# A minibinder against propionyl-CoA carboxylase

The starting design was a 68-residue, three-helix binder set against a propionyl-CoA carboxylase sequence from Pseudomonadota. All structures and binding outcomes here came from computer prediction rather than experiment.

Target sequence: MPGHQRKVGSEWVVQMEGKDYPVVVTPIPGGYSVTHGADRYDLVSDWKFGELVFRGTCNGTPICLQLERIGLLYRVVHFGKQVKATVMTANAARMLALMPKKLPPDLSKFLLSPMPGLLREVSVAAGQQVSAGEKLAVIEAMKMENVLKAELDCKVKKIVATPGESLSVDQVIIEFE

Starting binder: SFLALFGAPVNGPDAELEEEYDRRFTAIFNRYMRRVREAGGYSEAAERRFLAELEQMMDRLEEIARRQ

Predicted complex (target, then binder):
Amino acid sequence: MPGHQRKVGSEWVVQMEGKDYPVVVTPIPGGYSVTHGADRYDLVSDWKFGELVFRGTCNGTPICLQLERIGLLYRVVHFGKQVKATVMTANAARMLALMPKKLPPDLSKFLLSPMPGLLREVSVAAGQQVSAGEKLAVIEAMKMENVLKAELDCKVKKIVATPGESLSVDQVIIEFE
Amino acid sequence: SFLALFGAPVNGPDAELEEEYDRRFTAIFNRYMRRVREAGGYSEAAERRFLAELEQMMDRLEEIARRQ
């Protein structure tokens, strides 16, 4: 029954470096204990939520961390090493799993650069109807010209990249309708 | 080492901050899901609004924590 139970420990999820770390946080004298699987970290500190610097001990060892919130991410710095992490309650993490996922770019909607290179030409214009196999653009990479062709019959919505521009892998060149 | 940071939100004023987080997050999530239903699926606009509301929530939670 919500609201009638006191939790002894709080369940959180830390997301960092592409991995989720479910943790349980439990009060201890002077701080909190953080458990991840078999690992336990006893944190003692008078740090308050929102302060830039965490000073205290972890399992008795002094630590000093920079904690900067950048939007929804925390940038954590310790002795020049940094990581970005997202912290959420277990409930929030479960709700996020229910959200529609952003799909990868639909290749019927975009012409992407397959490699780093110089955009030599764009062979089509905004509003142009193109057939599958039709030349769309030319990229110079590794002293070779690479002709990019339409995968499907489609209509050009807009030209995103400019001839003469250096392109990265997966950079959008053309958007289709 | 970086897992030690998850005492930080709970090392704030008390467990009531966690409850406030969940209350506010749930409201924001429900608004987002309504917008997604109205749009018929994933919507970049709904996602931008969701993220903006979450940033406002975090600003508010920090303010609450400071006043305790």

The binder's first helix lay across the target's hydrophobic strands. Its second lined up Phe25, Phe29 and Met33 along the target stretch from Ala92 to Pro100. Its third reached target Phe49 and Leu72, with Asp59 and Glu62 forming salt bridges to target Arg69.

Each mutant was built on the best design so far, called the parent, and compared with it. All changes were made in the binder.

## 1. Tyr42Phe + Phe50His

Tyr42, in a loop, touched target Lys102, while Phe50 in the third helix rested on target Leu96 and Met99. The mutant was expected to reduce affinity and was dropped. The binder shifted, and although Phe42 kept its contact, His50 lost target Leu96. The missing hydroxyl or the more polar ring could have been responsible.

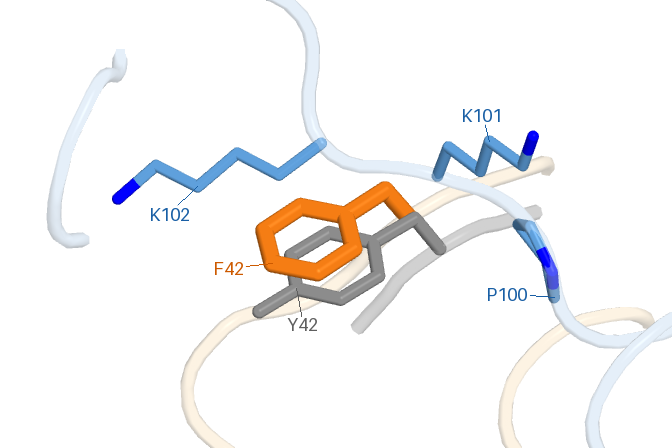
Tyr42Phe beside target Pro100, Lys101 and Lys102, with the old side chain gray, the new one orange and target residues blue. Throughout, dashed lines are the polar contacts of just the one model drawn; some don't hold up in repeat predictions, and the text doesn't count them.

## 2. Phe6Ala + Ala8Phe

In the first helix, Phe6 contacted target Val14 and Val87, and Ala8 had no regular partner. Expected affinity was about the same, so the parent stayed. Ala6 lost steady contact while Phe8 reached target Trp12, so one aromatic contact may have replaced another.

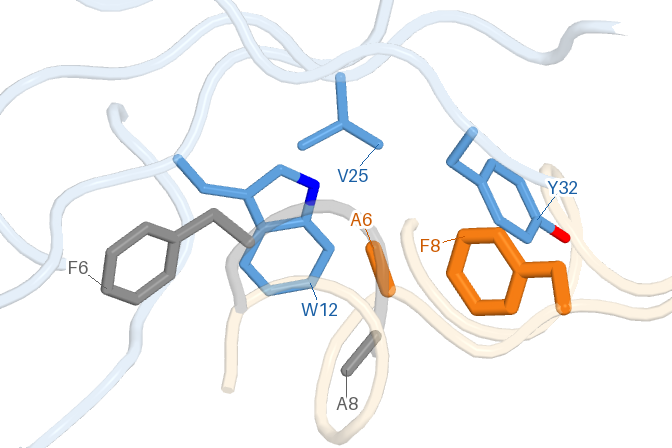
Phe6Ala + Ala8Phe near target Trp12, Val25 and Tyr32, with the old binder overlaid on the new pose.

## 3. Glu55Thr + Ala65Tyr

In the third helix, Glu55 lay against target Gly71 and Ala65 against target Phe49. The pair was expected to leave affinity essentially unchanged and was not kept. Thr55 only grazed the target, and Tyr65 found no partner beyond the one alanine already had.

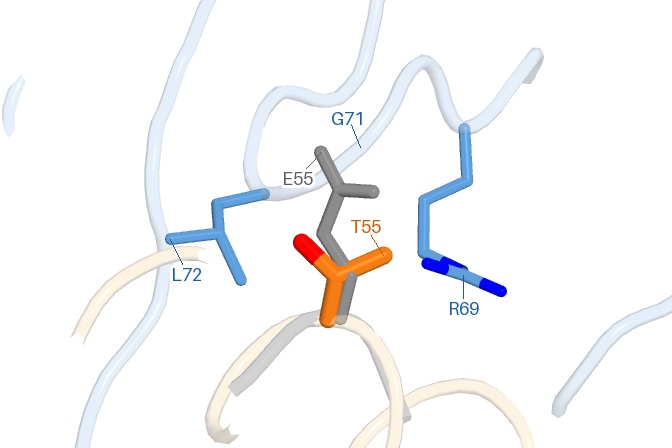
Glu55Thr near target Arg69, Gly71 and Leu72.

## 4. Val10Leu + Asn11Ala

Val10 in the first helix touched target Trp12 and Tyr32, and Asn11 brushed the same tyrosine. No real change in affinity was expected, and the parent stood. Leu10 exchanged target Tyr32 for Phe49, while Ala11 met target Trp12 and Val25, apparently without net benefit.

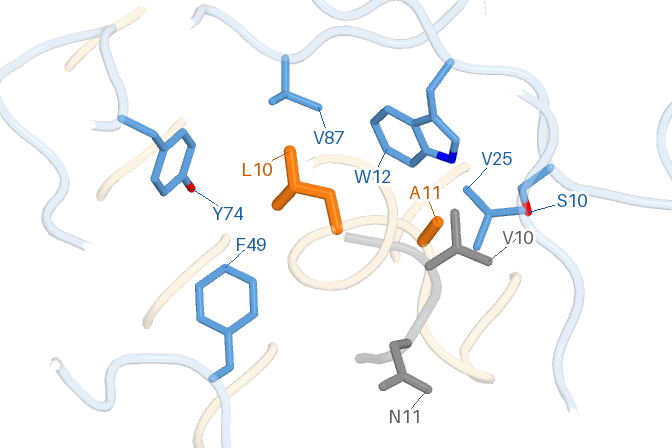
Val10Leu + Asn11Ala near target Trp12, Val25 and Phe49, with the old binder overlaid on the new pose.

## 5. Leu3Phe + Val10Leu

Leu3 sat among target Met16, Tyr21 and His36, and Val10 against target Trp12 and Tyr32. Expected affinity held level, so neither change was adopted. Phe3 gained target Val14 and Val23 but lost target Tyr21, and Leu10 kept only target Trp12. Gains and losses may have cancelled.

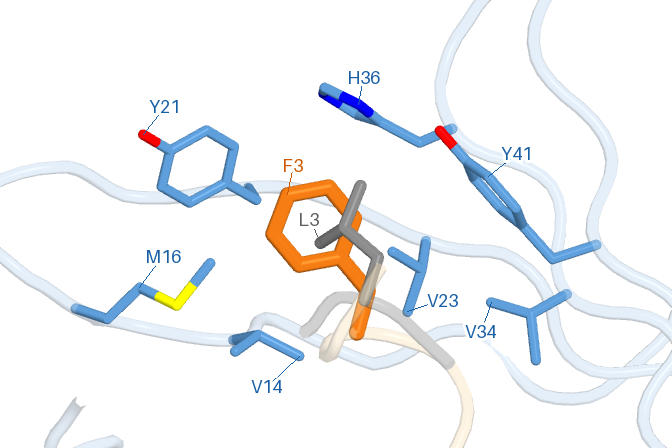
Leu3Phe among target Val14, Met16, Tyr21, Val23 and His36.

## 6. Phe6Val + Asp14Phe

Phe6 contacted target Val14 and Val87, whereas Asp14, in the loop after the first helix, had no lasting contact. Together the changes were expected to enhance affinity, and the mutant became the parent.

Phe14 settled against target Trp12 and Phe49, placing a ring between aromatic partners where there had been an unpaired charge. The binder also shifted: Val6 met target Val76, and Ala4, Leu5 and Ala8 gained target Tyr41, His78 and Leu43, respectively. The smaller residue at position 6 may have let the helix reseat, but the two contributions could not be separated.

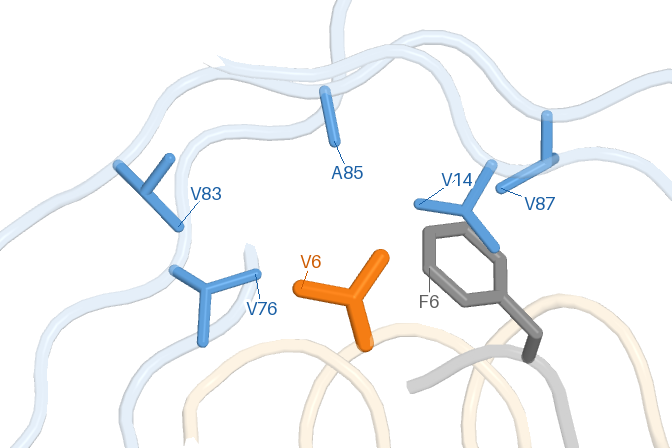
Phe6Val near target Val14, Val76, Val83 and Val87, with the old binder overlaid on the new pose.

## 7. Leu51Met + Ala65Asp

Leu51 in the third helix just reached target Leu72, and Ala65 touched target Phe49. This combination was expected to reduce affinity and was discarded. Met51 remained marginal, while Asp65 hydrogen-bonded to the backbone of target Phe49. That bond may not have repaid the cost of placing a charge beside the ring, and several first-helix contacts also disappeared.

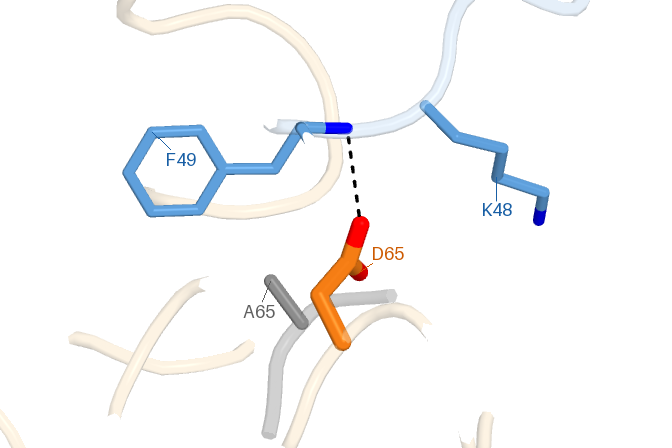
Ala65Asp beside target Lys48 and Phe49.

## 8. Leu54Val + Ala65Gly

Leu54 leaned on target Leu72, and Ala65 on target Phe49. Trimming both was expected to have little effect on affinity, and the parent was retained. Val54 kept its partner, while Gly65 nearly lost contact, suggesting that the alanine's methyl group contributed little.

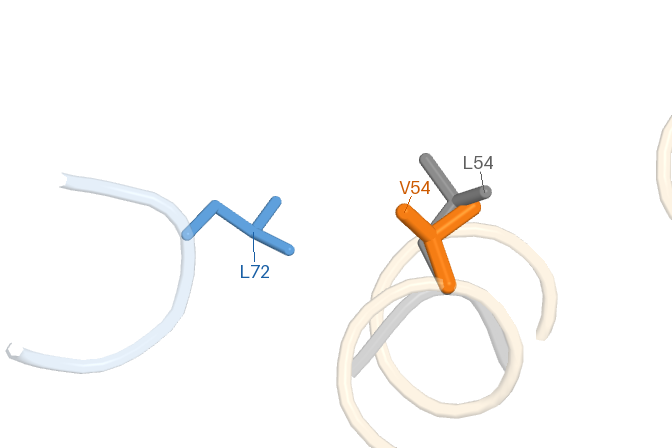
Leu54Val beside target Leu72.

## 9. Phe50Thr + Ala65Leu

Phe50 covered target Leu96 and Met99, and Ala65 adjoined target Phe49. Affinity was expected to stay much the same, so the mutant was set aside. Leu65 kept its partner, but Thr50 had no steady contact. The ring at position 50 thus seemed dispensable here, although new contacts from Phe14 to target Tyr74 and Val87 may have compensated.

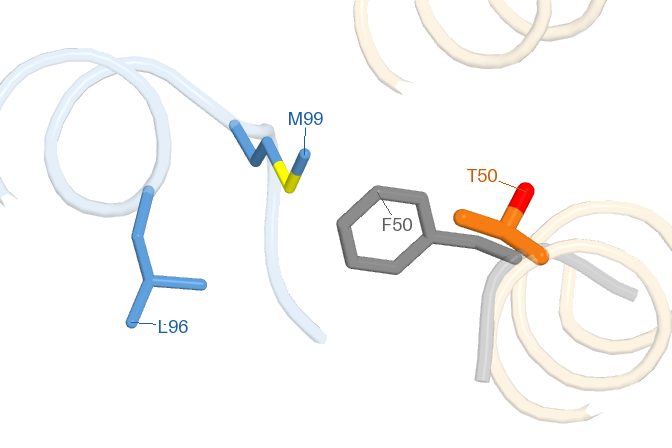
Phe50Thr near target Leu96 and Met99.

## 10. Ala4Pro + Val10Leu

In the reseated first helix, Ala4 touched target Tyr41, and Val10 touched target Tyr74 and Val87. The changes were expected to be neutral for affinity and were not carried forward. Pro4 kept its partner, while Leu10 traded target Tyr74 for Trp12 and Val25. Once again, a longer side chain here brought no evident advantage.

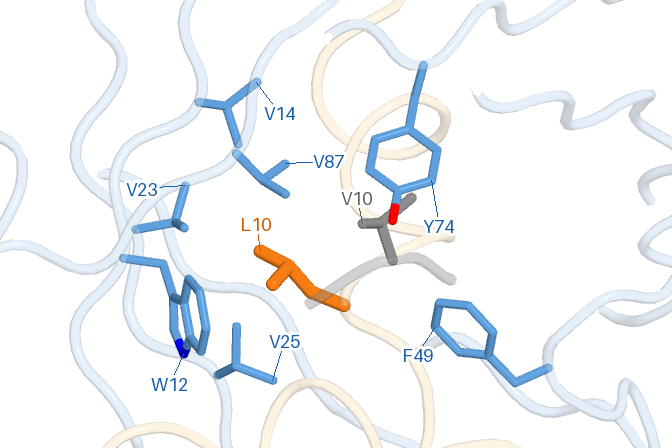
Val10Leu among target Trp12, Val25, Tyr74 and Val87.

## 11. Glu55Gln + Glu62Arg

Glu55 touched target Gly71. Glu62 lay against target Phe49, formed a salt bridge with target Arg69 and hydrogen-bonded to target Tyr74. The substitutions were expected to reduce affinity, leaving the parent in place. Gln55 added target Leu72 and Arg62 kept the hydrogen bond, but two positive charges now sat where the salt bridge had been. That repulsion was the likeliest cause.

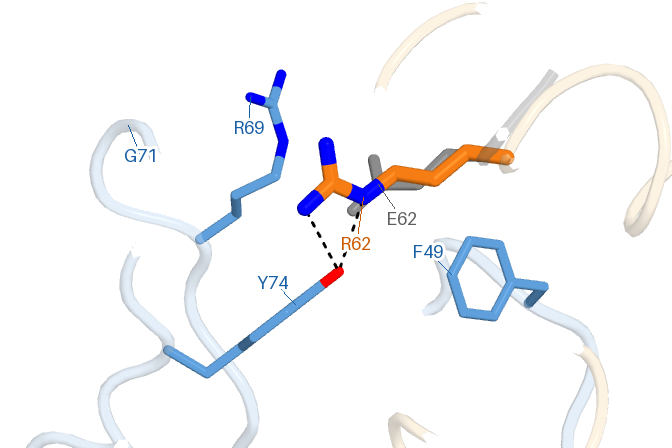
Glu62Arg near target Phe49, Arg69 and Tyr74.

## 12. Tyr21Arg + Tyr42Phe

Binder Tyr21, in the second helix, contacted target Trp12, Met88 and Thr89 and hydrogen-bonded to the backbone of target Val87. Tyr42 touched target Lys101 and Lys102. A reduction in affinity was expected, and the mutant was dropped.

Arg21 preserved the hydrogen bond but lost target Met88, perhaps filling the site less well than a ring. Phe42 kept both partners. However, Tyr42Phe also appeared in mutant 1, so the lost hydroxyl could have mattered in both.

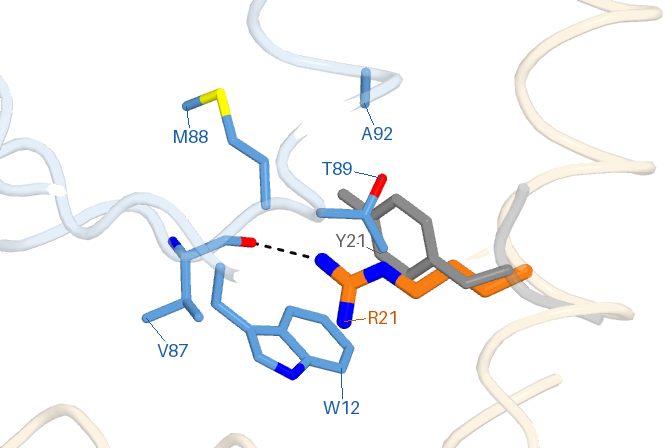
Tyr21Arg near target Trp12, Val87, Met88 and Thr89.

## 13. Gly7Ala + Asn11Val

In the first helix, Gly7 skimmed target Val14 and Val34, and Asn11 now lay against target Trp12 and Val25. This mutant was expected to enhance affinity and took over as parent.

Val11 added target Val87, replacing a polar amide with a branched hydrocarbon in nonpolar surroundings. Ala7 still made only light contact but may have steadied the helix, as alanine generally does relative to glycine. Nearby, Ala15 gained a backbone hydrogen bond to target Ser10. Neither change was tested alone.

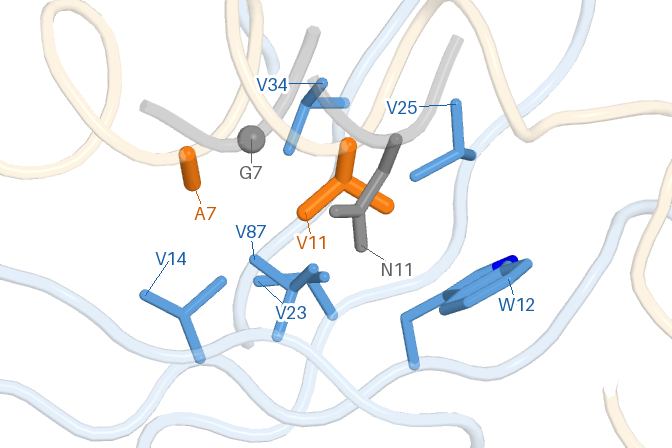
Gly7Ala + Asn11Val among target Trp12, Val14, Val25, Val34 and Val87.

## 14. Glu16Ser + Glu55Gly

Glu16, in the first loop, touched target Pro27, and Glu55 touched target Gly71. Expected affinity scarcely moved, so the parent remained. Ser16 lost regular contact and Gly55 only grazed the target, suggesting that neither glutamate was essential.

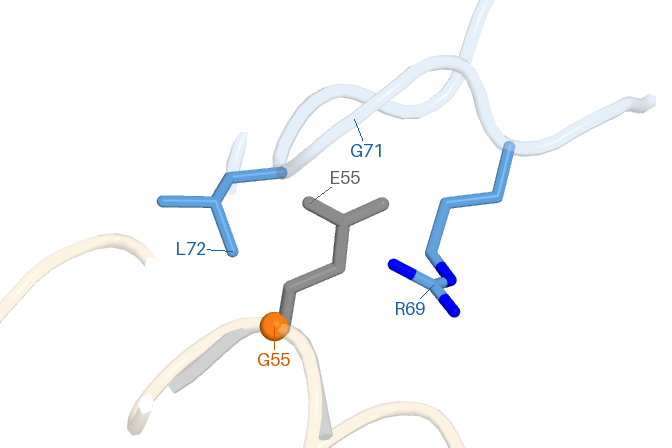
Glu55Gly near target Arg69, Gly71 and Leu72.

## 15. Leu3Thr + Asp22Phe

Leu3 contacted target Met16, Tyr21 and His36. Asp22, in the second helix, hydrogen-bonded to target Thr89 and touched target Asn91. The mutant was expected to match the parent's affinity and was not adopted. Thr3 lost target His36, while Phe22 gave up the hydrogen bond and reached target Met95. New nonpolar contacts may have offset the losses.

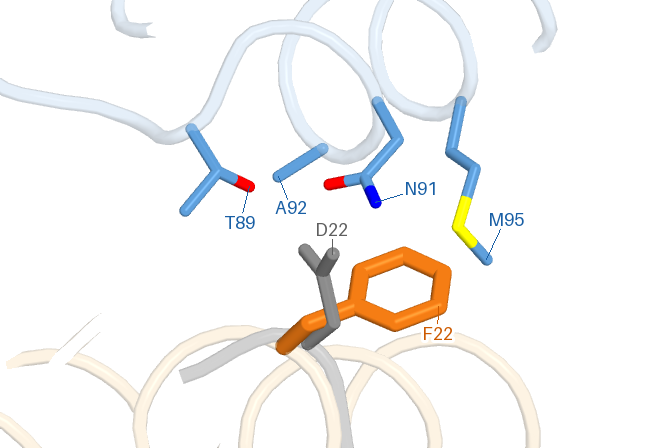
Asp22Phe near target Thr89, Asn91 and Met95.

## 16. Gly12Met + Asp59Glu

Gly12, at the end of the first helix, lightly touched target Val25 and Tyr32, and Asp59 formed a salt bridge with target Arg69. These changes were expected to reduce affinity and were left behind.

Glu59 kept the bridge, and Met12 reached target Tyr32 and Phe54. However, Pro13 and Glu16 lost contacts, and Glu18 lost its salt bridge to target Lys7. Replacing a glycine at the helix end may have distorted the following loop.

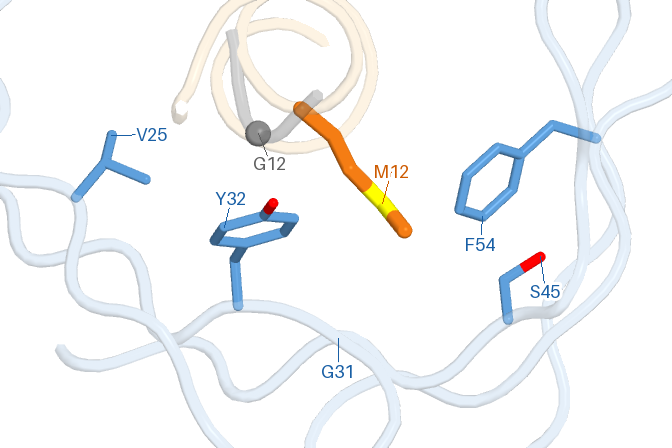
Gly12Met near target Val25, Tyr32 and Phe54.

## 17. Val10Glu + Tyr32Leu

Val10 sat among target Leu67, Tyr74 and Val87, and binder Tyr32 in the second helix touched target Met99. No appreciable difference in affinity was expected, and the parent was kept. Leu32 held its contact, but Glu10 retained only target Tyr74. The contacts did not clearly explain why a charge was tolerated here.

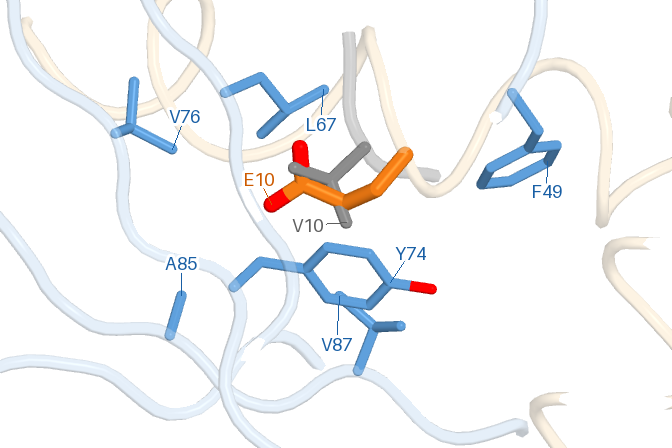
Val10Glu near target Leu67, Tyr74 and Val87.

## 18. Ala4Gly + Glu16Arg

Ala4 rested on target Tyr41, and Glu16 on target Pro27. The pair was expected to enhance affinity and was carried forward.

Gly4 drew almost clear of the tyrosine, and Arg16 kept the proline contact without a new salt bridge. Meanwhile, Val11 gained target Val14, Val23 and Val34. Closer seating of the helix might have helped, but Val11 gained two of those contacts in mutant 15 without an overall benefit, so the cause remained uncertain.

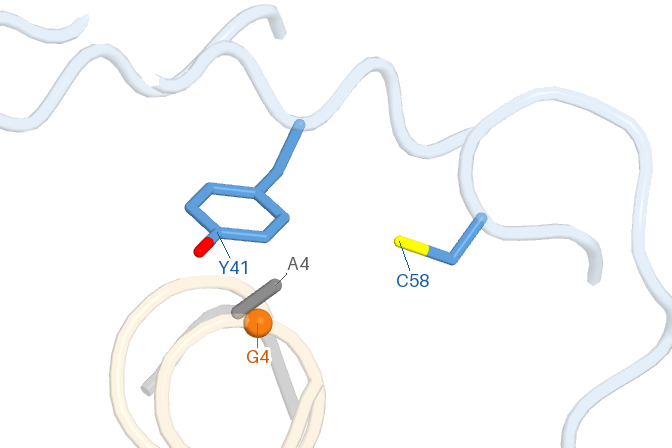
Ala4Gly near target Tyr41 and Cys58.

## The final design

Mutant 18 was the best overall and was expected to enhance affinity greatly over the starting design, with a confidently predicted interface. It carried Ala4Gly + Phe6Val + Gly7Ala + Asn11Val + Asp14Phe + Glu16Arg, all in the first helix and the loop after it.

Final binder: SFLGLVAAPVVGPFARLEEEYDRRFTAIFNRYMRRVREAGGYSEAAERRFLAELEQMMDRLEEIARRQ

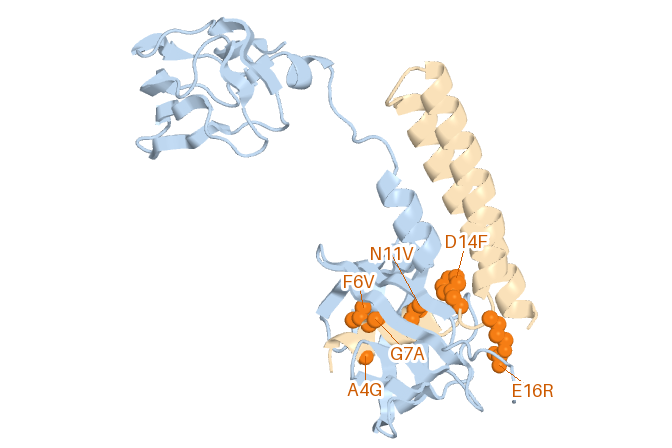
The final complex, with the target pale blue, the binder pale orange and side chains that differ from the start shown as orange spheres.

## What the target wants from a binder

The predictions favored a first helix that met the target's strands with compact residues: Gly4, Val6, Ala7 and especially Val11, which sat among target Trp12 and five valines. They also favored an aromatic residue at binder position 14, against target Trp12, Phe49 and Tyr74, and a glutamate at position 62, paired with target Arg69. Arg16 accompanied a predicted gain, though its role was unclear.

In the second helix, binder Tyr21 supplied both a ring and a hydrogen bond to the target backbone. Phe25 and Phe29 covered the hydrophobic stretch around target Met95, although neither was varied. Binder positions 3, 10 and 55 tolerated varied side chains, as did position 65 when uncharged.

Because changes came in pairs, the warnings are tentative. The predictions argued against a positive charge facing target Arg69, aspartate beside target Phe49, a bulky replacement for binder Gly12, and replacing binder Tyr21 or Tyr42.